Mutating a nanobody against the LexA repressor

The nanobody covers a largely helical surface of the LexA repressor from Pseudomonadota, where phenylalanines lie among small, polar and charged residues. All structures and effects described here come from computation, not from experiment.

Target sequence: MLRITTRQQEILEFIRNALENFGAPPTRAEIATAFGFASHNAAEEHLRALARKGLITLEPGSARGIRLVEQLGLPLIGSVADRQCRRR

Starting nanobody, numbered sequentially along its chain: QVQLVESGGGLVQAGASLRLSCAASGSISNYIILAMGWYRQAPGKQRELVAAIYTYDTNTNYADSVKGRFTISRDRAKNMVYLQMNSLKPEDTAVYYCNFKLLGASGTQDSWGQGTQVTVSS

In silico complex, binder last:
């Protein structure tokens, strides 16, 4: 697992929170607003850094084209016998 | 719907202080708060940003004209935002508006208060 900065962890958490609450990842504009970035470009640079570390994938030309990498972006799943995969 | 109510405005003399408060109510739990801020509008002028605070609180943003005199702060538990205004000048006279930028199921939206008048006399 690559080491991530506190800021990178916060961005991943925000993306996860949006997915859990609304079923869609945030746009670059929404990320910029949440983190006080001066531009969408600043948000994009952070996202590309996360993608280079293999933590997300980015779909070109999609406003909400951010996907969390499965090992980092999915909720933990409990035992098959007594638990179910949980979505919020 | 989220409703914002500002308080703390009034008429003061130059050099005085005021503290504005903004309380959010309604269905705020249906949203992620992205940012909170204070804007002002003087007669005949466009609304301008005064101060903003972001959910990931590594940055605050102030208009150059208020730096060093105004301080934005928030109470995370109560969904409140404040503006401490020190060393007030006649140029600070305006209607001050509270703003929350919210992310909901349909995307980002702004919620605005009705505004509170601040008047600074010479």
């Amino acid at each position: 697992m690559l080491r991530i900065t506190t800021r990178q962890q916060e961005i991943l958490e925000f993306i996860r929170n949006a997915l859990e609450n609304f079923g869609a990842p945030p746009t670059r504009a929404e990320i910029a607003t949440a983190f006080g970035f001066a531009s969408h470009n600043a948000a994009e640079e952070h996202l590309r850094a996360l993608a280079r570390k293999g933590l997300i994938t980015l779909e070109p030309g999609s406003a909400r084209g951010i996907r969390l990498v499965e090992q980092l972006g999915l909720p933990l799943i409990g035992s098959v016998a007594d638990r179910q995969c949980r979505r919020r | 719907q989220v409703q914002l109510v500002e308080s703390g405005g009034g008429l003061v003399q130059a050099g005085a202080s005021l503290r504005l408060s903004c309380a959010a109510s309604g269905s705020i739990s249906n949203y992620i708060i992205l940012a909170m801020g204070w804007y002002r509008q003087a007669p005949g002028k466009q609304r301008e940003l005064v101060a903003a605070i972001y959910t990931y609180d590594t940055n605050t943003n102030y208009a150059d004209s208020v730096k060093g005199r105004f301080t934005i702060s928030r109470d995370r538990a109560k969904n409140m935002v404040y503006l401490q205004m020190n060393s007030l000048k006649p140029e600070d006279t305006a209607v001050y508006y509270c703003n929350f930028k919210l992310l909901g199921a349909s995307g980002t939206q702004d919620s605005w208060g009705q505004g509170t008048q601040v008047t600074v006399s010479s």

At the start, I32 in the binder's CDR1 rests against target N17 and F22, and L34 against F14, E30, T33 and A34. In CDR2, Y54, T55 and Y56 line the target stretch from A34 to G36. In CDR3, K101 meets target T33, L103 covers F14, F22 and E30, and T108 hydrogen-bonds to E30. Each candidate is made from the template, the best design so far, and every mutation is in the binder.

The first candidate combines N30Q in CDR1 with G107D in CDR3. N30 grazes target F22, and G107 grazes E30 and R64. If these mutations go ahead, the template is predicted to be roughly matched, so it stays. D107 puts a negative charge near target E30, a cost possibly offset by new packing of binder D57 against target F35.

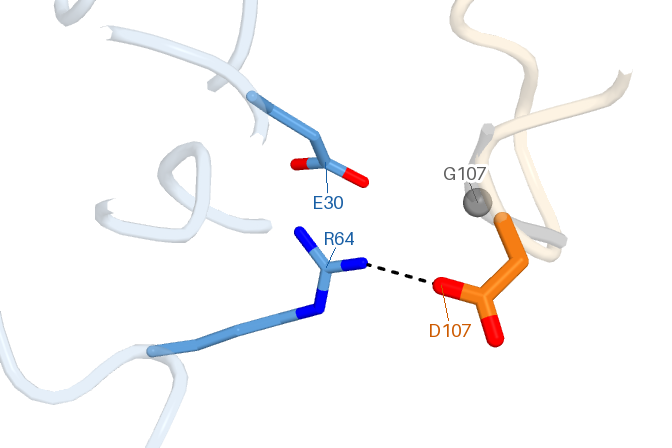
G107D near target E30 and R64, with the old side chain gray, the new one orange and target residues blue. Dashes in these pictures mark polar contacts in a single prediction; a bond that most other predictions lack is treated as absent in the text.

Next come Y56Q and T108S. Y56 lies against target F14, A34 and F35 and bonds to the A34 backbone, while T108 bonds to E30. After both mutations, the binder is predicted to bind tighter, and it becomes the template. Q56 keeps the tyrosine's contacts, and S108 keeps the hydrogen bonds while settling against E30, although binder L103 leaves target F14. Either smaller side chain could account for the gain.

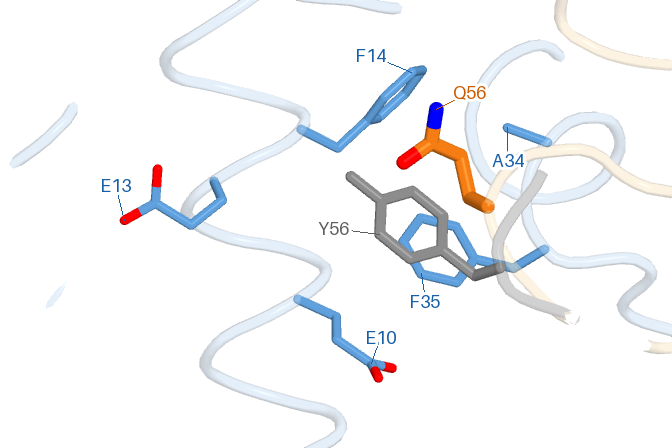
Y56Q beside target E10, E13, F14, A34 and F35.

T55S removes a methyl group from a CDR2 residue that now only brushes target A34. The computed consequence is that binding worsens. The nanobody takes a different pose, with S55 against target F22, so the methyl may help position the loop in this template.

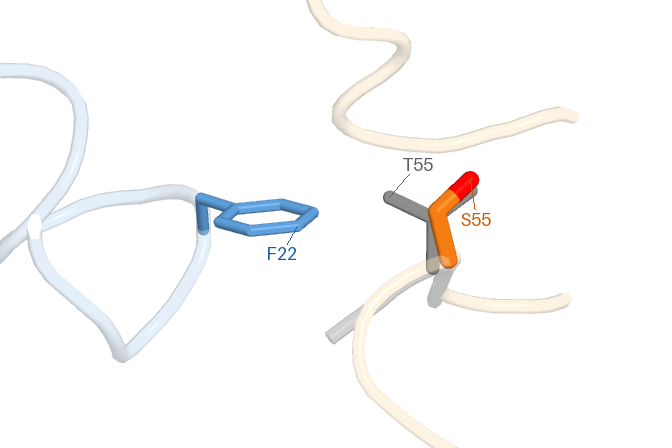
T55S and target F22, with the template laid onto the candidate's pose.

A35Q enlarges a CDR1 alanine in faint contact with target T33. For this mutation, the model expects binding to fall steeply. Q35 does press against T33, but the added contact may reflect crowding.

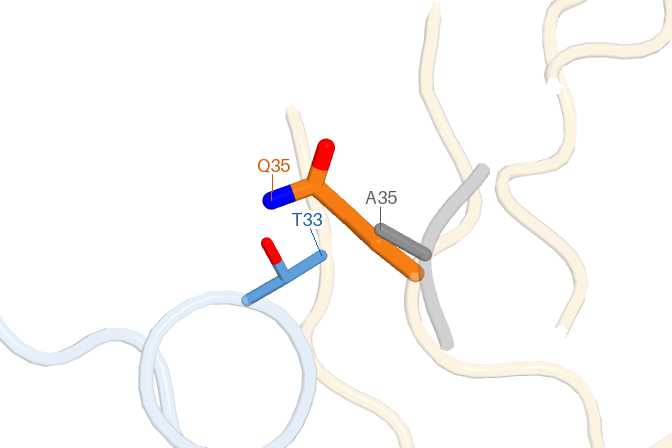
A35Q beside target T33.

T55D puts an acid in place of the threonine that brushes target A34. Predicted affinity improves over the template, and the mutation is kept. D55 packs against A34 and restores a backbone hydrogen bond to it that the starting design had, while binder Q56 loses target F14. The benefit probably comes from backbone placement, since no salt bridge appears for D55.

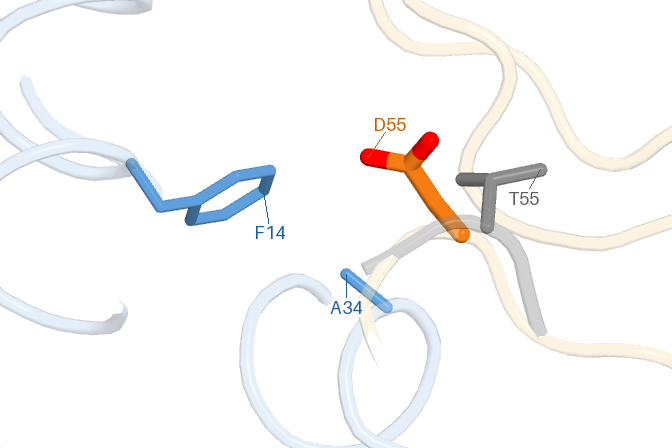
T55D with target F14 and A34.

Q56Y brings back tyrosine where glutamine hydrogen-bonds to target R7 and A34 and rests on A34 and F35. If it goes ahead, the template is expected to remain the better binder. Y56 turns to target E10 and keeps F35, which binder Y54 and N59 also engage, but its bonds to R7 and A34 are gone. Glutamine seems better at keeping this loop aligned with A34.

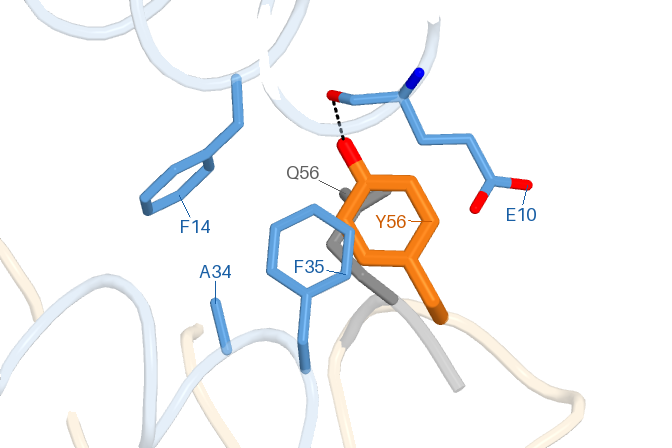
Q56Y among target E10, F14, A34 and F35.

Y31K and I32T alter CDR1 where Y31 skims target F22 and I32 packs against it. After these mutations, the binder is predicted to bind far more loosely. No reliable pose emerges. Losing hydrophobic cover for F22 is a plausible cause, though neither mutation is tested alone.

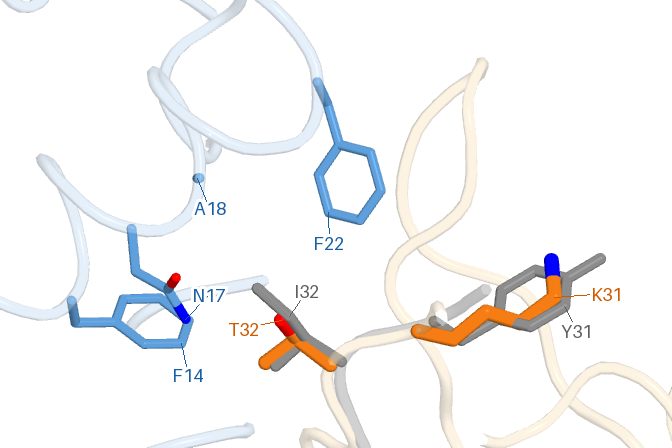
Y31K and I32T laid onto the template's pose, with target F14, N17, A18 and F22.

L34F replaces the CDR1 leucine nestled among target F14, E30, T33 and A34. The modelled consequence is much worse binding. The nanobody cannot be placed with confidence, which suggests that a rigid ring does not fit where the branched leucine does.

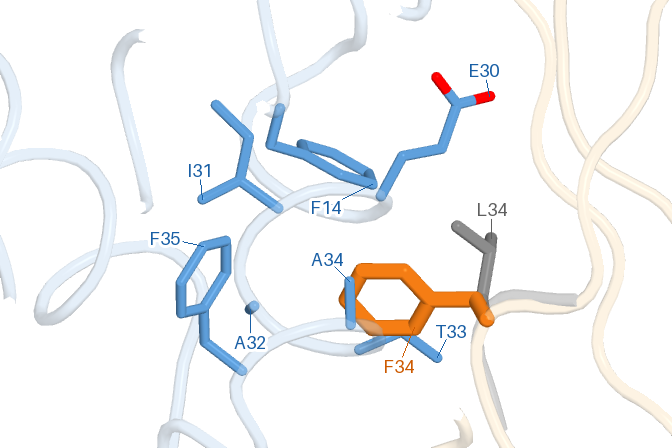
L34F laid onto the template's pose, with target F14 and E30 through F35.

L34Y changes the same leucine, together with A105T in CDR3, where alanine lightly touches target F22. For this pair, the model expects binding to fall sharply. Again the pose is uncertain. Given the result with phenylalanine, the ring at 34 is the likelier cause.

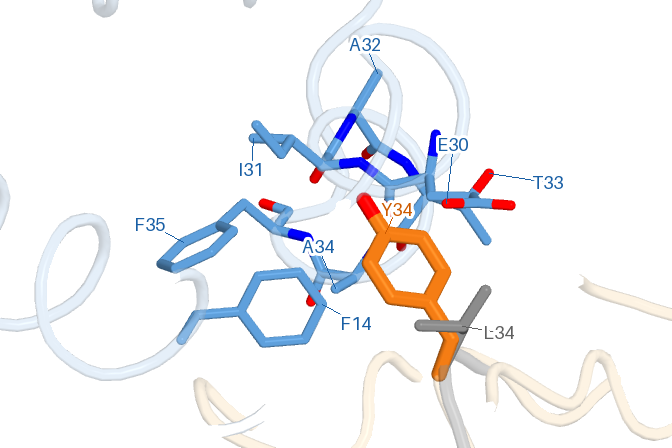
L34Y laid onto the template's pose, with target F14 and E30 through F35.

D57S removes a CDR2 aspartate that forms a salt bridge with target R7. Computed affinity improves, making this candidate the template. S57 only skims target A34 and F35, but binder Q56 regains target F14. Releasing the salt bridge may let the loop settle more favorably.

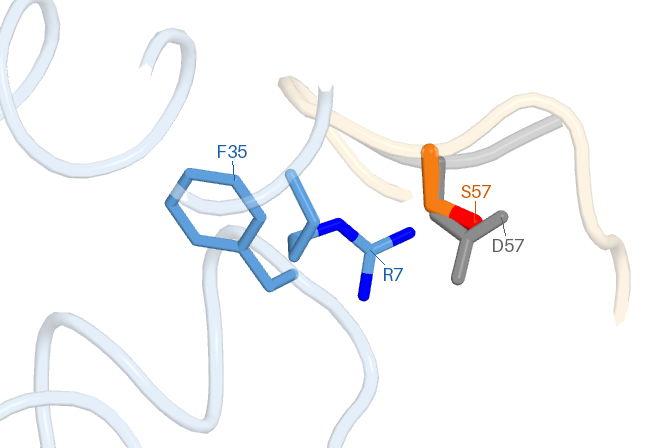
D57S with target R7 and F35.

A105R and S106G change CDR3, where A105 grazes target F22 and S106 has no lasting contact. If they go ahead, the template is predicted to stay the better binder. R105 lies against F22 and bonds to its backbone, while G106 remains free of the target. These contacts do not explain the loss, though glycine may loosen the loop.

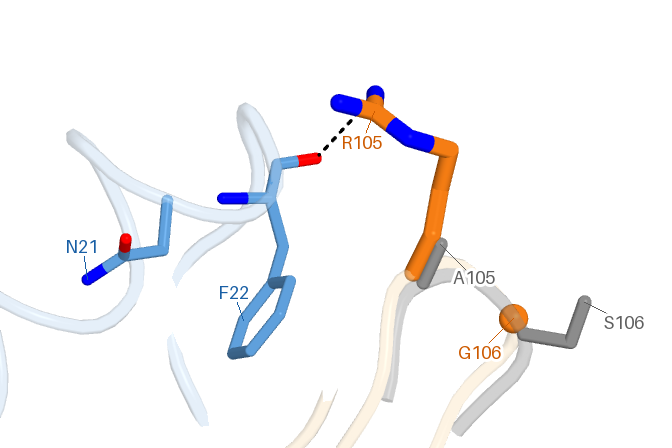
A105R and S106G near target N21 and F22.

The next candidate pairs M36Q, at a CDR1 position without steady target contact, with D55S, where aspartate bonds through its backbone to target A34. After these mutations, the binder is expected to bind tighter, and both are carried forward. S55 keeps the bond, Q36 makes no steady contact, and binder L103 loses target E30, leaving the gain unexplained. Serine at 55 fared worse earlier, against threonine, so its value may depend on the surrounding sequence.

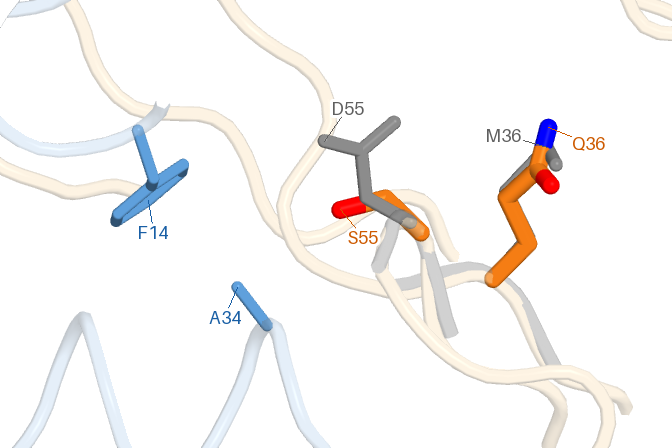
M36Q and D55S, with target F14 and A34.

A105W puts a large ring in place of the alanine at the edge of target F22. In the prediction, binding holds, and the template is unchanged. W105 packs against F22, but this apparently peripheral contact adds little.

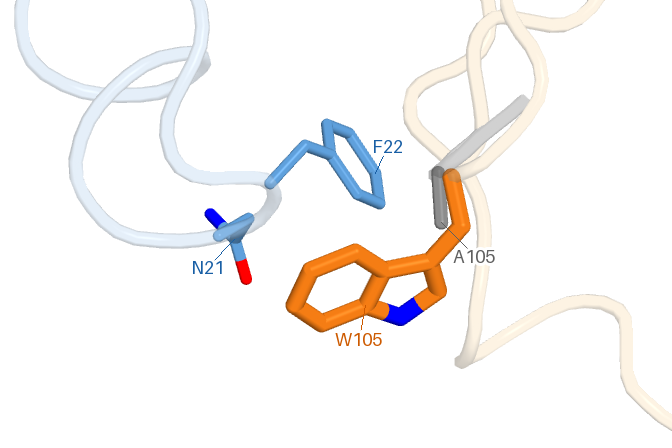
A105W beside target N21 and F22.

Y54K and S57R bring positive charges into CDR2, where Y54 lies over target G36 and S57 skims A34 and F35. For these mutations, the model expects a large fall in binding. The pose changes, and neither new residue holds on to the target. Loss of the ring, repulsion near target R7, or both may be responsible.

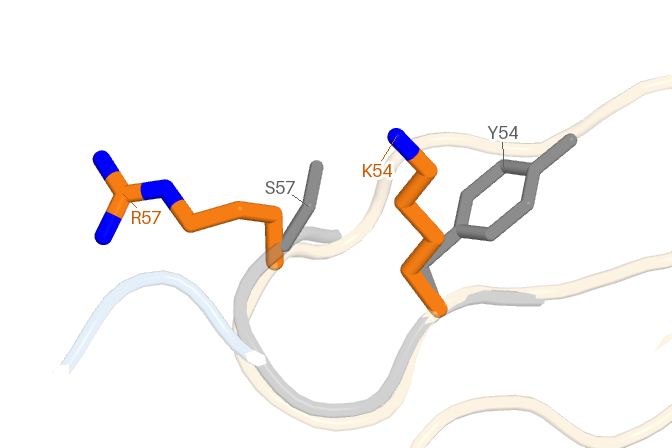
Y54K and S57R, with the template laid onto the candidate's pose.

Q56S shortens the glutamine that spans target F14, A34 and F35, and G107R replaces the glycine near target E30 and R64. Predicted affinity is greatly diminished versus the template. S56 keeps the A34 backbone bond but misses F14, and R107 only brushes its neighbors. Binder L103 regains target E30 and binder S106 bonds to target R64, yet the lost F14 contact or lost glycine flexibility may outweigh these gains.

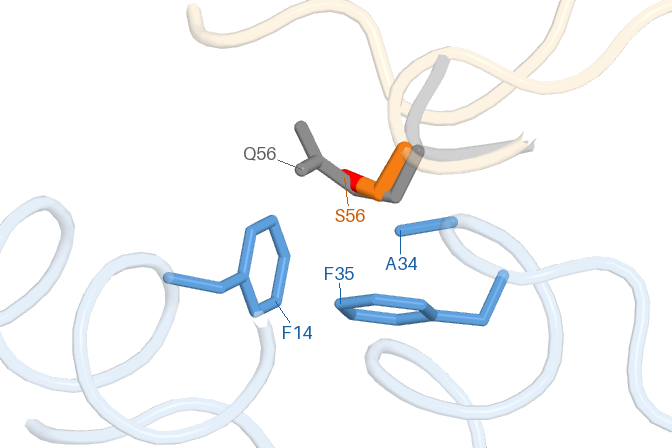
Q56S with target F14, A34 and F35.

A105D gives a negative charge to the position grazing target F22. If it goes ahead, the template is expected to be about matched, so alanine stays. D105 touches F22 just as lightly, consistent with a tolerant site at the rim.

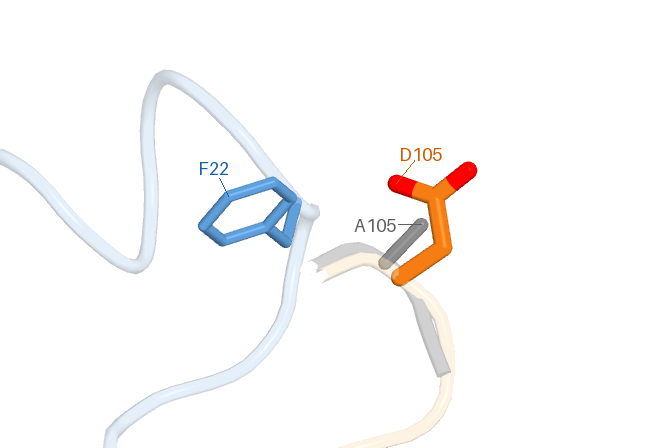
A105D beside target F22.

Y54Q and S57W replace the tyrosine over target G36 and the serine beside target A34 and F35. After these mutations, the binder is predicted to bind much more loosely. No dependable pose is found. Both candidates lacking Y54 fare badly, but both also enlarge residue 57, so the causes cannot be separated.

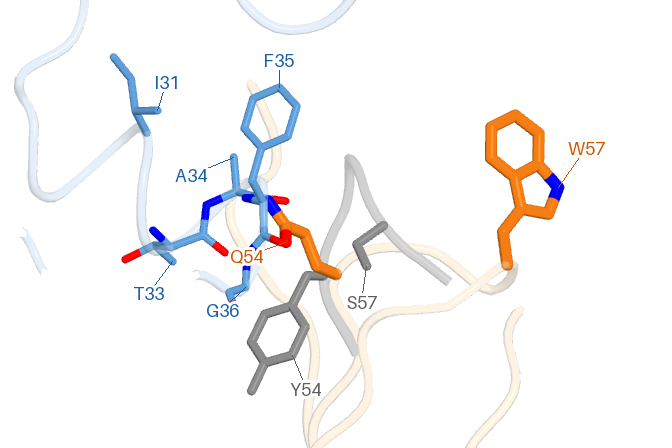
Y54Q and S57W laid onto the template's pose, with target I31, T33, A34, F35 and G36.

The best design carries M36Q, T55S (by way of aspartate), Y56Q, D57S and T108S. It is predicted to bind far better than the starting nanobody, with a confidently modelled interface.

Final sequence: QVQLVESGGGLVQAGASLRLSCAASGSISNYIILAQGWYRQAPGKQRELVAAIYSQSTNTNYADSVKGRFTISRDRAKNMVYLQMNSLKPEDTAVYYCNFKLLGASGSQDSWGQGTQVTVSS

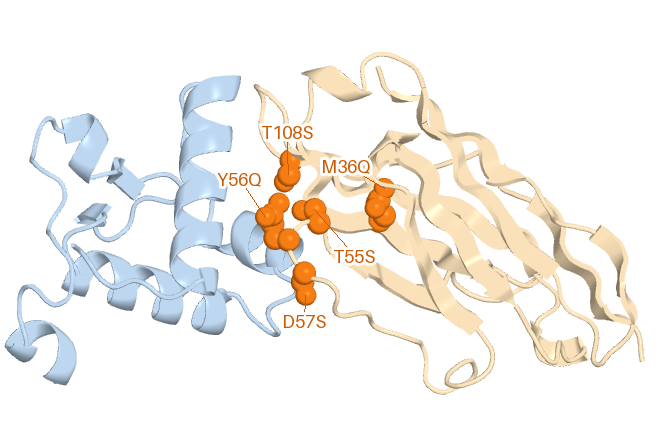
The final complex, with the target pale blue, the binder pale orange and side chains that differ from the start as orange spheres.

On this LexA surface, the predictions favor aliphatic side chains at binder positions 32, 34 and 103: I32 against target N17, A18 and F22, L34 among F14, E30, T33 and A34, and L103 on F22. They favor a CDR2 whose backbone bonds to target A34 from positions 55 and 56, with glutamine at 56 reaching target F14 and F35, a small neutral serine at 57, and probably the Y54 ring over target G36. Binder K101 rests on target T33, and a small hydroxyl residue at 108 suits target E30.

The predictions disfavor aromatic rings at binder position 34, glutamine at 35, polar replacement of 31 and 32 together, and trading away Y54 while enlarging 57. Shortening 56 while placing arginine at 107 is also costly, and extra contact from 105 brings no expected gain.